The binder covered a patch of a putative gamma-glutamylcyclotransferase from a Betaproteobacteria bacterium, where helical stretches from distant parts of the chain lie together beside a short run of loop and strand. The surface mixes hydrophobic side chains with serines, lysines and other polar residues, and the binder, a 69-residue minibinder, laid two helices and their connecting loop across it. All structures and outcomes here are model predictions, with no experimental testing behind them.

Target sequence: MIVDQSETGGRINVFTYGSLMLSFVFQRVAGRCPESIEAILDDWRRVRVDNETFPAAVPADGERVRGILWLGLSAHEIARLDQFEGEHYRRVTVRVRDFSGEDYAAEVYQWSRTDGLINEPWDIDWFKTVGIKDFSSKYL

Starting binder: MPFDFAAMSIDELEAAQQLLYDMILAVIRSPDDSEESRERLAQLWDAAEEAERELNRQRRRARRRRSGQ

In silico complex, binder last:
Amino acid sequence: MIVDQSETGGRINVFTYGSLMLSFVFQRVAGRCPESIEAILDDWRRVRVDNETFPAAVPADGERVRGILWLGLSAHEIARLDQFEGEHYRRVTVRVRDFSGEDYAAEVYQWSRTDGLINEPWDIDWFKTVGIKDFSSKYL
Amino acid sequence: MPFDFAAMSIDELEAAQQLLYDMILAVIRSPDDSEESRERLAQLWDAAEEAERELNRQRRRARRRRSGQ
Repeated sequence: MIVDQSETGGRINVFTYGSLMLSFVFQRVAGRCPESIEAILDDWRRVRVDNETFPAAVPADGERVRGILWLGLSAHEIARLDQFEGEHYRRVTVRVRDFSGEDYAAEVYQWSRTDGLINEPWDIDWFKTVGIKDFSSKYL
Repeated sequence: MPFDFAAMSIDELEAAQQLLYDMILAVIRSPDDSEESRERLAQLWDAAEEAERELNRQRRRARRRRSGQ
């Protein structure tokens, strides 16, 4: 029996901090737009990727990343996300908190290379209005 | 955009979201990179995010009814 008939465990939550924060992008990749909430990942930072419109995230004590927590993904949907993120990211388990302070286990895509990052903030508003055009043609 | 998202059912909100995504995609694919085009895209994102917030609210309400909360 598939788990979508109840709110029981066994589903996977995913925390996103870049292009997949946008439900437009998430739906096109995962095939569905799950329930989502705003969340914070403590002790990580989000930075630019060299020559790309999208960001990466790595552990960084004392820093935080605001993003979107997507709830209740199936194994199939996770496989689609894994394929989309590719070999430059590794999926790892973290704890995130919503704005009320409630804590959740979630998967996050950590940058897996030792290079390729530019230590500058990634601008979501620029991405939504400018970067999205190039991003969409290449990856969507 | 004449959307009253609070008056929509979950199914209607999903349809509205898809319509907004189609409109966003049309702007994204246009060669027009003017300030007006960027502002229109920003407005479409705002509308899509509003629809998403209402959809999330209604899905949470439906889940609470199933759980007896």

In the starting model, the binder's Tyr21, Leu25, Ile28 and Trp45 surrounded the target's Phe24. The binder's loop hydrogen-bonded to the target's Lys133, and its second helix ran from the target's Thr129 and Val130 out to Glu35 and Ser36. Each trial made substitutions in the best binder so far, the template, and was compared with it.

## Trial 1: L25W

L25W left computed binding about level. On the binder's first helix, Leu25 had rested against the target's Phe24. Tryptophan kept that contact and reached the target's Arg28 and Ser136, while the binder's Arg29 no longer sat near the like charge of Arg28. These apparent gains brought no net benefit, and leucine stayed.

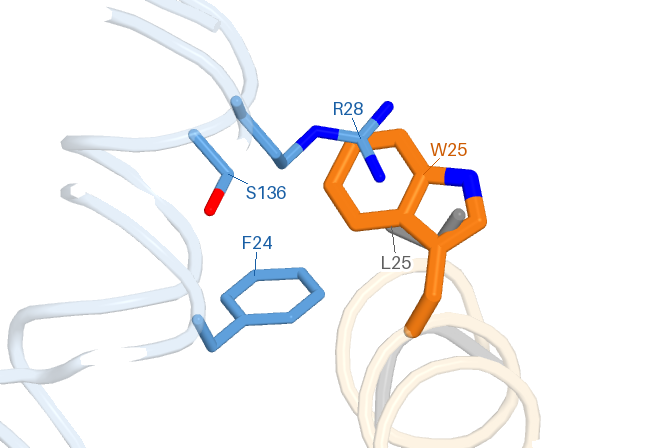
L25W beside the target's Phe24, Arg28 and Ser136, with the old side chain gray, the new one orange and target residues blue. These views use one predicted model apiece and draw its polar contacts as dashes; a bond that most other predictions lack is treated as absent in the text.

## Trial 2: R38E

With R38E, the design ranked much as before. Arg38, on the binder's second helix, had leaned on the target's Val130, whereas glutamate found no lasting partner. Since both the contact and the positive charge could go, the position seemed to contribute little. The template was unchanged.

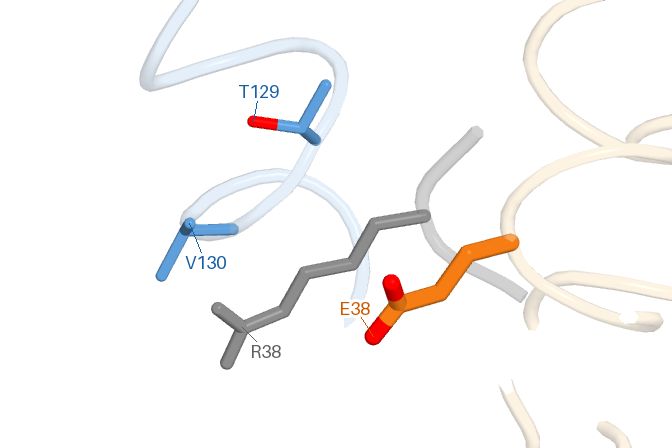
R38E near the target's Thr129 and Val130.

## Trial 3: I28V and R38H

Together, I28V and R38H sent computed binding down. Ile28, late in the binder's first helix, had spanned the target's Phe24, Ile132 and Lys133. The shorter valine kept the latter pair and gained a backbone hydrogen bond to Lys133, but lost Phe24. His38 touched the target's Thr129 as well as Val130. Given the tolerance already seen at binder position 38, the lost hydrophobic contact was the likelier cause, though the trial did not isolate it. Neither substitution was kept.

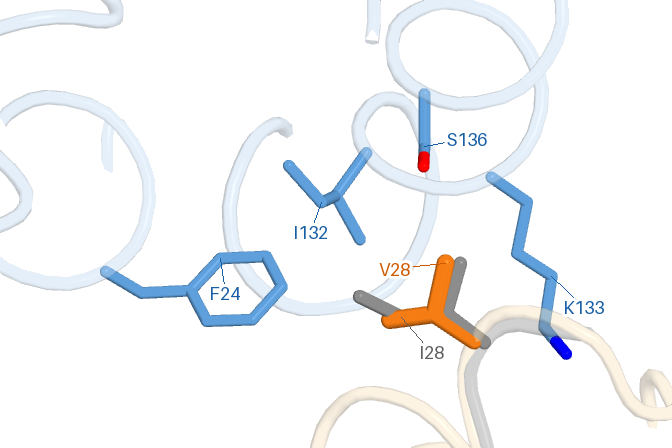
I28V with the target's Phe24, Ile132, Lys133 and Ser136.

## Trial 4: L25F

The L25F design ranked worse than the template. Phenylalanine lay against the target's Phe24 and Arg28, and the binder's Arg29 again lost its proximity to that arginine. The bulkier tryptophan had done much the same at no cost, so neither size nor the contacts explain the drop. Leucine remained.

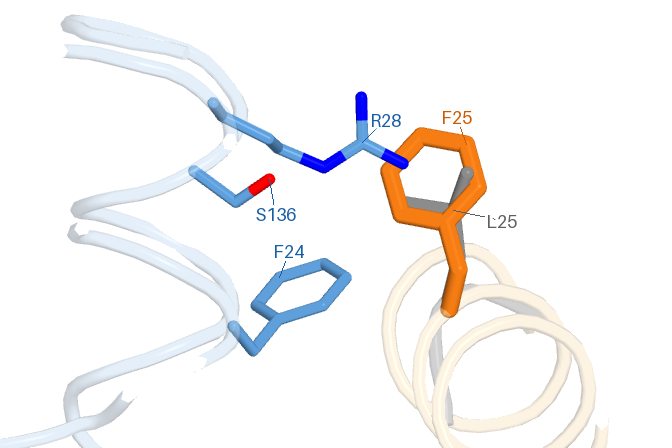
L25F beside the target's Phe24, Arg28 and Ser136.

## Trial 5: I28Y and N56K

Combining I28Y with N56K made little difference to the ranking. The binder's Tyr28 retained the isoleucine's partners, reached the target's Ser136 and made a backbone hydrogen bond to Ser137. On the second helix, Lys56 gave up the asparagine's contact with the target's Glu35 and its hydrogen bonding to Ser36, with nothing steady in their place.

The whole binder also shifted. Its Asp22 formed a salt bridge with the target's Arg28, and its Arg29 bonded to the backbone of the target's Leu140. Meanwhile, hydrogen bonds were lost from the binder's Tyr21 to the target's Ser23, and from the backbone of the binder's Ser30 and Asp32 to the target's Lys133. Gains and losses may have cancelled, and the template stood.

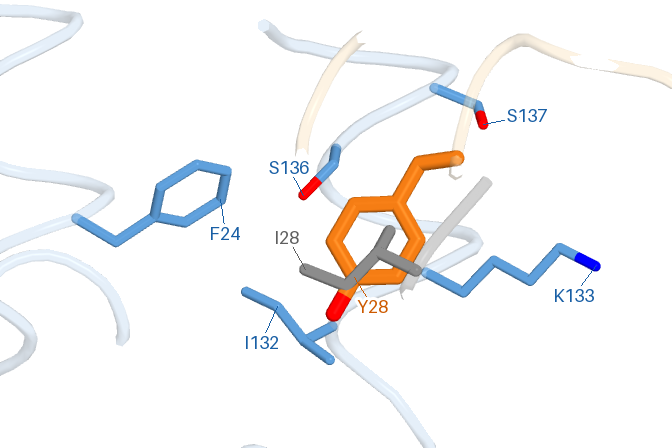
I28Y among the target's Phe24, Ile132, Lys133, Ser136 and Ser137.

## Trial 6: Y21L

Computed binding held roughly steady with Y21L. From the binder's first helix, Tyr21 had covered the target's Ser23, Phe24 and Gln27 and hydrogen-bonded to Ser23. Leucine reached only Phe24, which suggested that the tyrosine's hydrogen bond was worth little on balance. The substitution was not adopted.

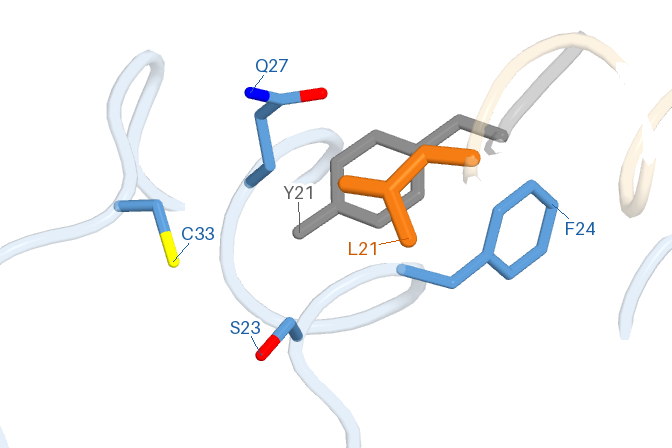
Y21L with the target's Ser23, Phe24, Gln27 and Cys33.

## Trial 7: I28E and R63Q

I28E and R63Q brought computed binding sharply down. The binder could no longer be placed reliably, so there were no new contacts to read. The pair put a carboxylate where isoleucine had met the target's Phe24, Ile132 and Lys133, and removed the arginine that had formed a salt bridge with the target's Glu35. Stripping water from a charge in hydrophobic surroundings is costly, but either substitution could have contributed. Both were discarded.

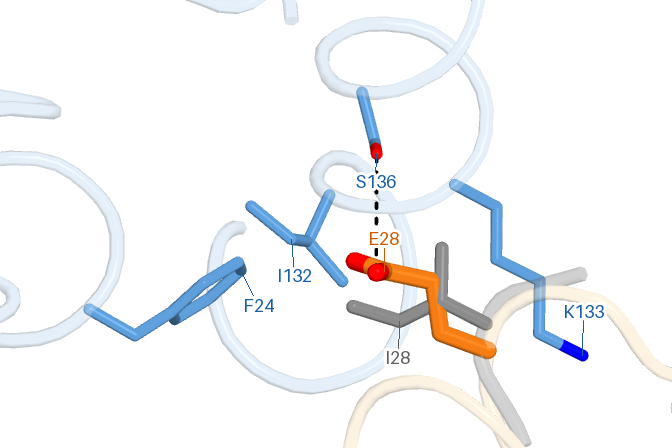
I28E with the target's Phe24, Ile132, Lys133 and Ser136.

## Trial 8: D33I

After D33I, the ranking was essentially the same. This residue of the binder's loop only grazed the target's Lys133, whether as aspartate or isoleucine. A backbone hydrogen bond appeared between the binder's Ile28 and that lysine, without evident benefit. The side chain was probably too peripheral to matter, and aspartate stayed.

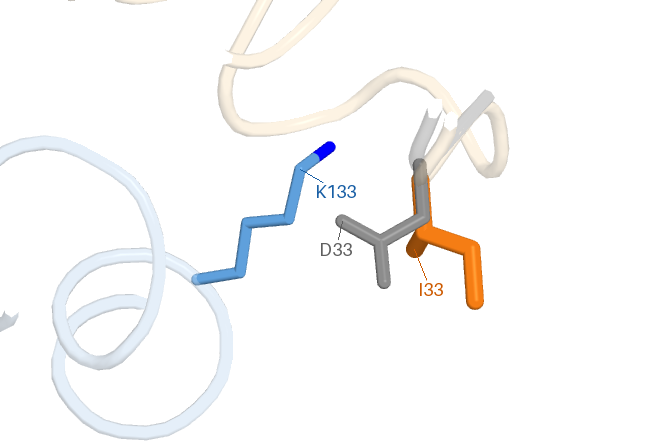
D33I near the target's Lys133.

## Trial 9: R59Q

R59Q moved computed binding neither up nor down to any real degree. Far along the binder's second helix, Arg59 had just brushed the target's Cys33, and glutamine made no persistent contact. The hydrogen bond from the binder's Tyr21 to the target's Ser23 also disappeared, another hint that it was dispensable. Arginine was retained.

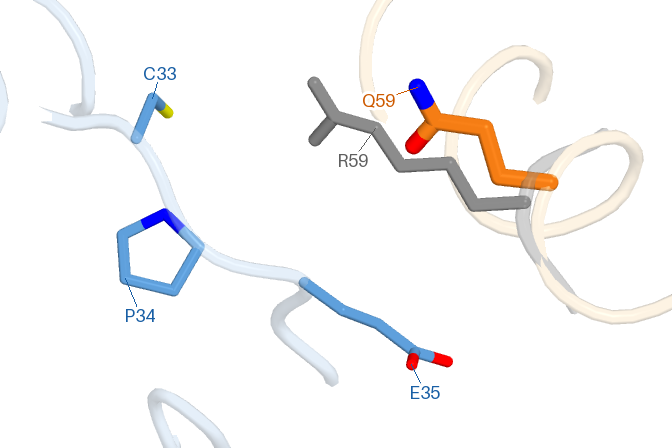
R59Q near the target's Cys33, Pro34 and Glu35.

## Trial 10: Q18M and Y21I

The design carrying Q18M and Y21I ranked far worse. On the binder's first helix, Met18 lost the glutamine's faint contact with the target's Gln27, while Ile21 kept only Phe24 of the tyrosine's partners. Leucine had been reduced to the same contact without penalty, so the contacts do not account for so large a fall. Isoleucine's branching next to the backbone may have suited the site poorly, or methionine may have shared the blame. Neither was carried forward.

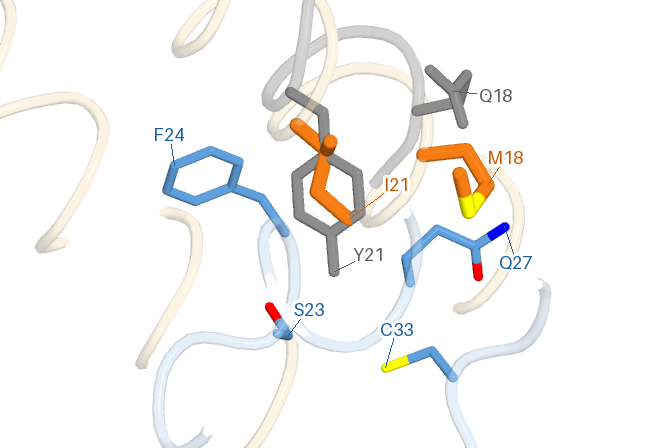
Y21I and Q18M with the target's Ser23, Phe24, Gln27 and Cys33.

## Trial 11: R38K

Computed binding was about unchanged by R38K. Lysine lay against the target's Val130 as arginine had, preserving the charge and a long aliphatic stem. This fitted the earlier picture of an undemanding position, and the template kept its arginine.

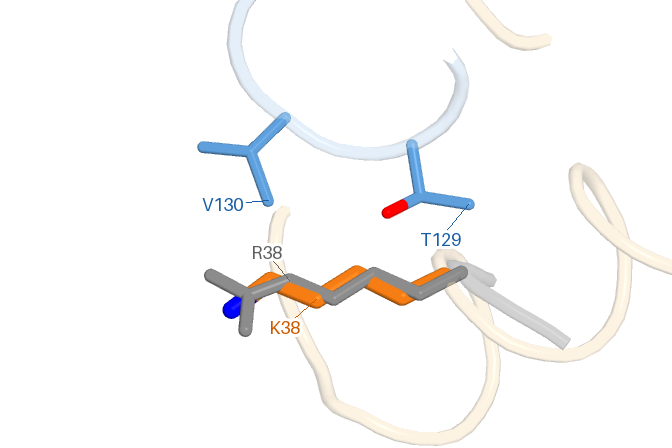
R38K near the target's Thr129 and Val130.

## Trial 12: I24L and A42I

With I24L and A42I, computed binding went up. The binder's Ile24, on the first helix, had hardly reached the target's Phe24, and its Ala42, on the second, had hardly reached the target's Thr129. Leucine and isoleucine now settled against those respective partners. Elsewhere, the binder's Trp45 gained contact with the target's Ile132, its Tyr21 bonded to the backbone of the target's Ser23, and its Ile28 made a backbone hydrogen bond to the target's Lys133.

Filling loose spots with hydrophobic side chains probably seated the helices more snugly, although the share due to each substitution is unknown. This design became the template.

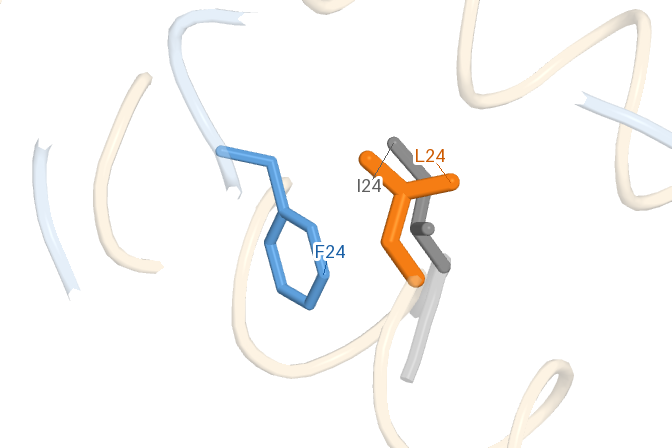
I24L beside the target's Phe24.

## Trial 13: I28D

I28D ranked far worse than the new template. Isoleucine had nestled against the target's Phe24, Ile132 and Lys133, but with aspartate no dependable binding arrangement emerged. This time the acidic substitution stood alone, supporting the inference that the site needs nonpolar bulk and accommodates a carboxylate poorly, even with a lysine close by. Isoleucine stayed.

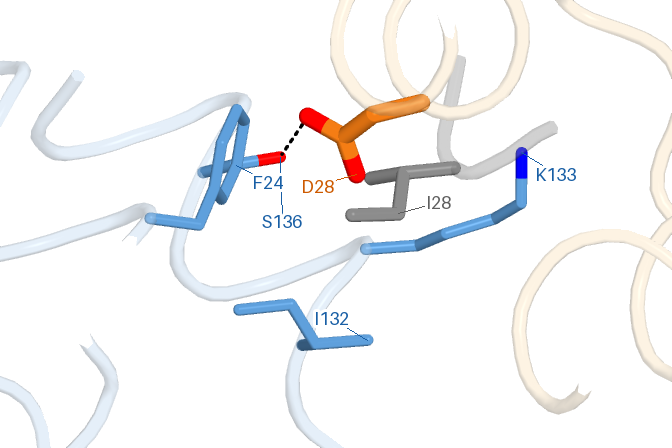
I28D with the target's Phe24, Ile132, Lys133 and Ser136.

## Trial 14: Y21A

Computed binding went down with Y21A. Alanine still touched the target's Phe24 but lost the tyrosine's contacts with Ser23 and Gln27, hydrogen bonds included. The binder's Leu24 also came away from Phe24. As leucine at position 21 had been tolerated in the earlier template, a methyl group was perhaps too small to support the packing here. The substitution was dropped.

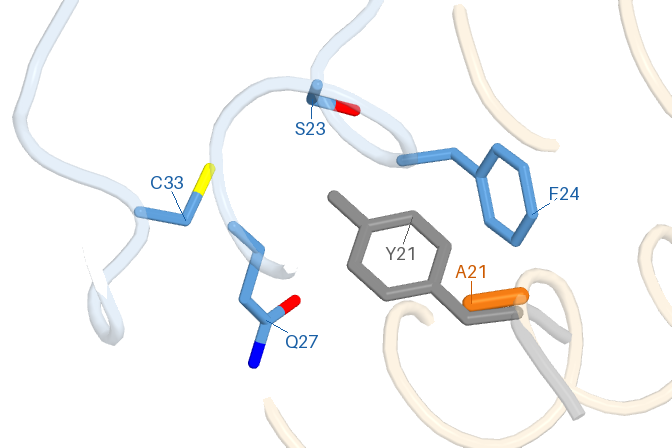
Y21A with the target's Ser23, Phe24, Gln27 and Cys33.

## Trial 15: Y21F

Y21F ranked better than the template. Without the hydroxyl, the hydrogen bonding to the target's Ser23 was gone, but the ring still covered Ser23, Phe24 and Gln27. The binder's Gln18 also gained a hydrogen bond to the target's Gln27. The ring seems to have been the useful part of tyrosine, and the hydroxyl may not have repaid the cost of leaving water. Phe21 was carried into the template.

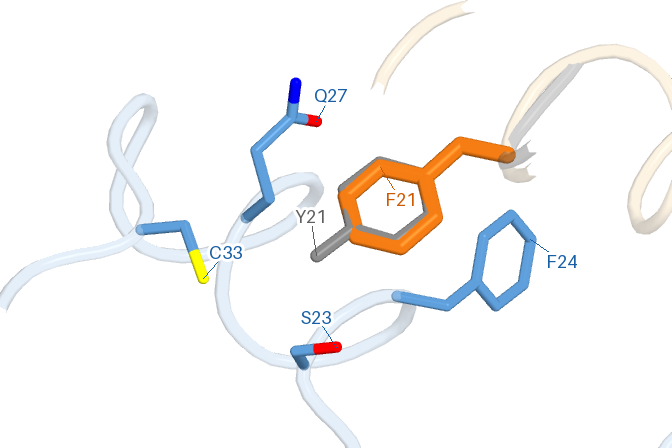
Y21F with the target's Ser23, Phe24, Gln27 and Cys33.

## Trial 16: L25E and R38H

L25E with R38H produced no appreciable change in computed binding. In this template, the binder's Leu25 lay against the target's Phe24 and Arg28; glutamate kept Phe24 and formed a salt bridge with Arg28. His38 rested on the target's Thr129, where arginine had only skimmed Thr129 and Val130. The backbone hydrogen bond from the binder's Ile28 to the target's Lys133 was lost. The salt bridge may have offset the cost of introducing a charge, but the pair gave no net gain and was not kept.

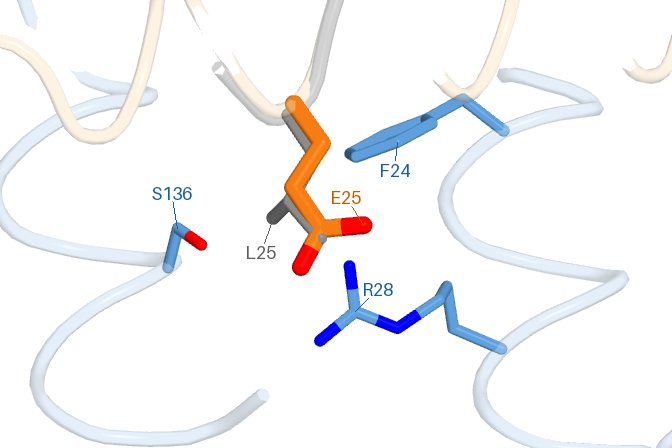
L25E beside the target's Phe24, Arg28 and Ser136.

## What this target wants from a binder

The best design was that of trial 15, carrying Y21F, I24L and A42I. It ranked far better than the starting binder, and its interface was predicted with confidence.

Final binder: MPFDFAAMSIDELEAAQQLLFDMLLAVIRSPDDSEESRERLIQLWDAAEEAERELNRQRRRARRRRSGQ

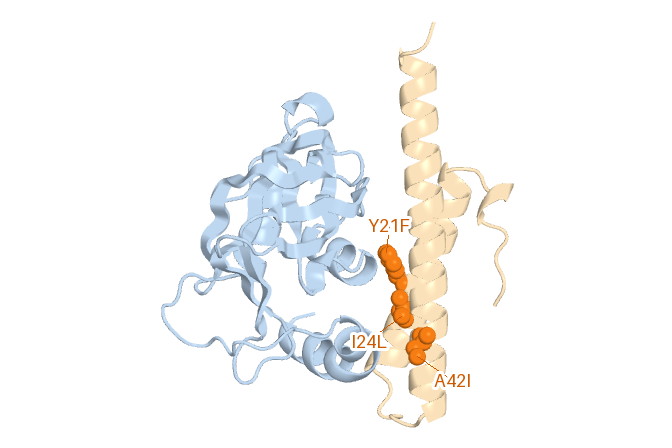
The final complex, with the target pale blue, the binder pale orange and the side chains that differ from the start as orange spheres.

The predictions favor a close-fitting hydrophobic cluster around the target's Phe24. At binder position 21, phenylalanine did best. At position 28, isoleucine bridged the target's Phe24, Ile132 and Lys133, and nothing tried surpassed it. Leu24 and Ile42 were favored as a pair, meeting the target's Phe24 and Thr129, while leucine sufficed at position 25. The binder's Trp45, never varied, also looked central, contacting the target's Leu22, Phe24, Lys128 and Ile132.

Around this core, the model kept polar partners. The binder's backbone at positions 27, 28, 30 and 32 bonded to the target's Lys133, and its Glu49 paired with the target's Lys128. The binder's Glu52 and Asn56 bonded to the target's Ser36, and its Arg60 and Arg63 paired with the target's Glu35. Their individual worth was not established, and the substitutions tried at binder positions 33, 38 and 59 offered no gain.

Above all, the predictions argue against an acidic residue at binder position 28. They also disfavor alanine at 21 and phenylalanine at 25 and, less certainly because each came with another substitution, valine at 28 and isoleucine at 21.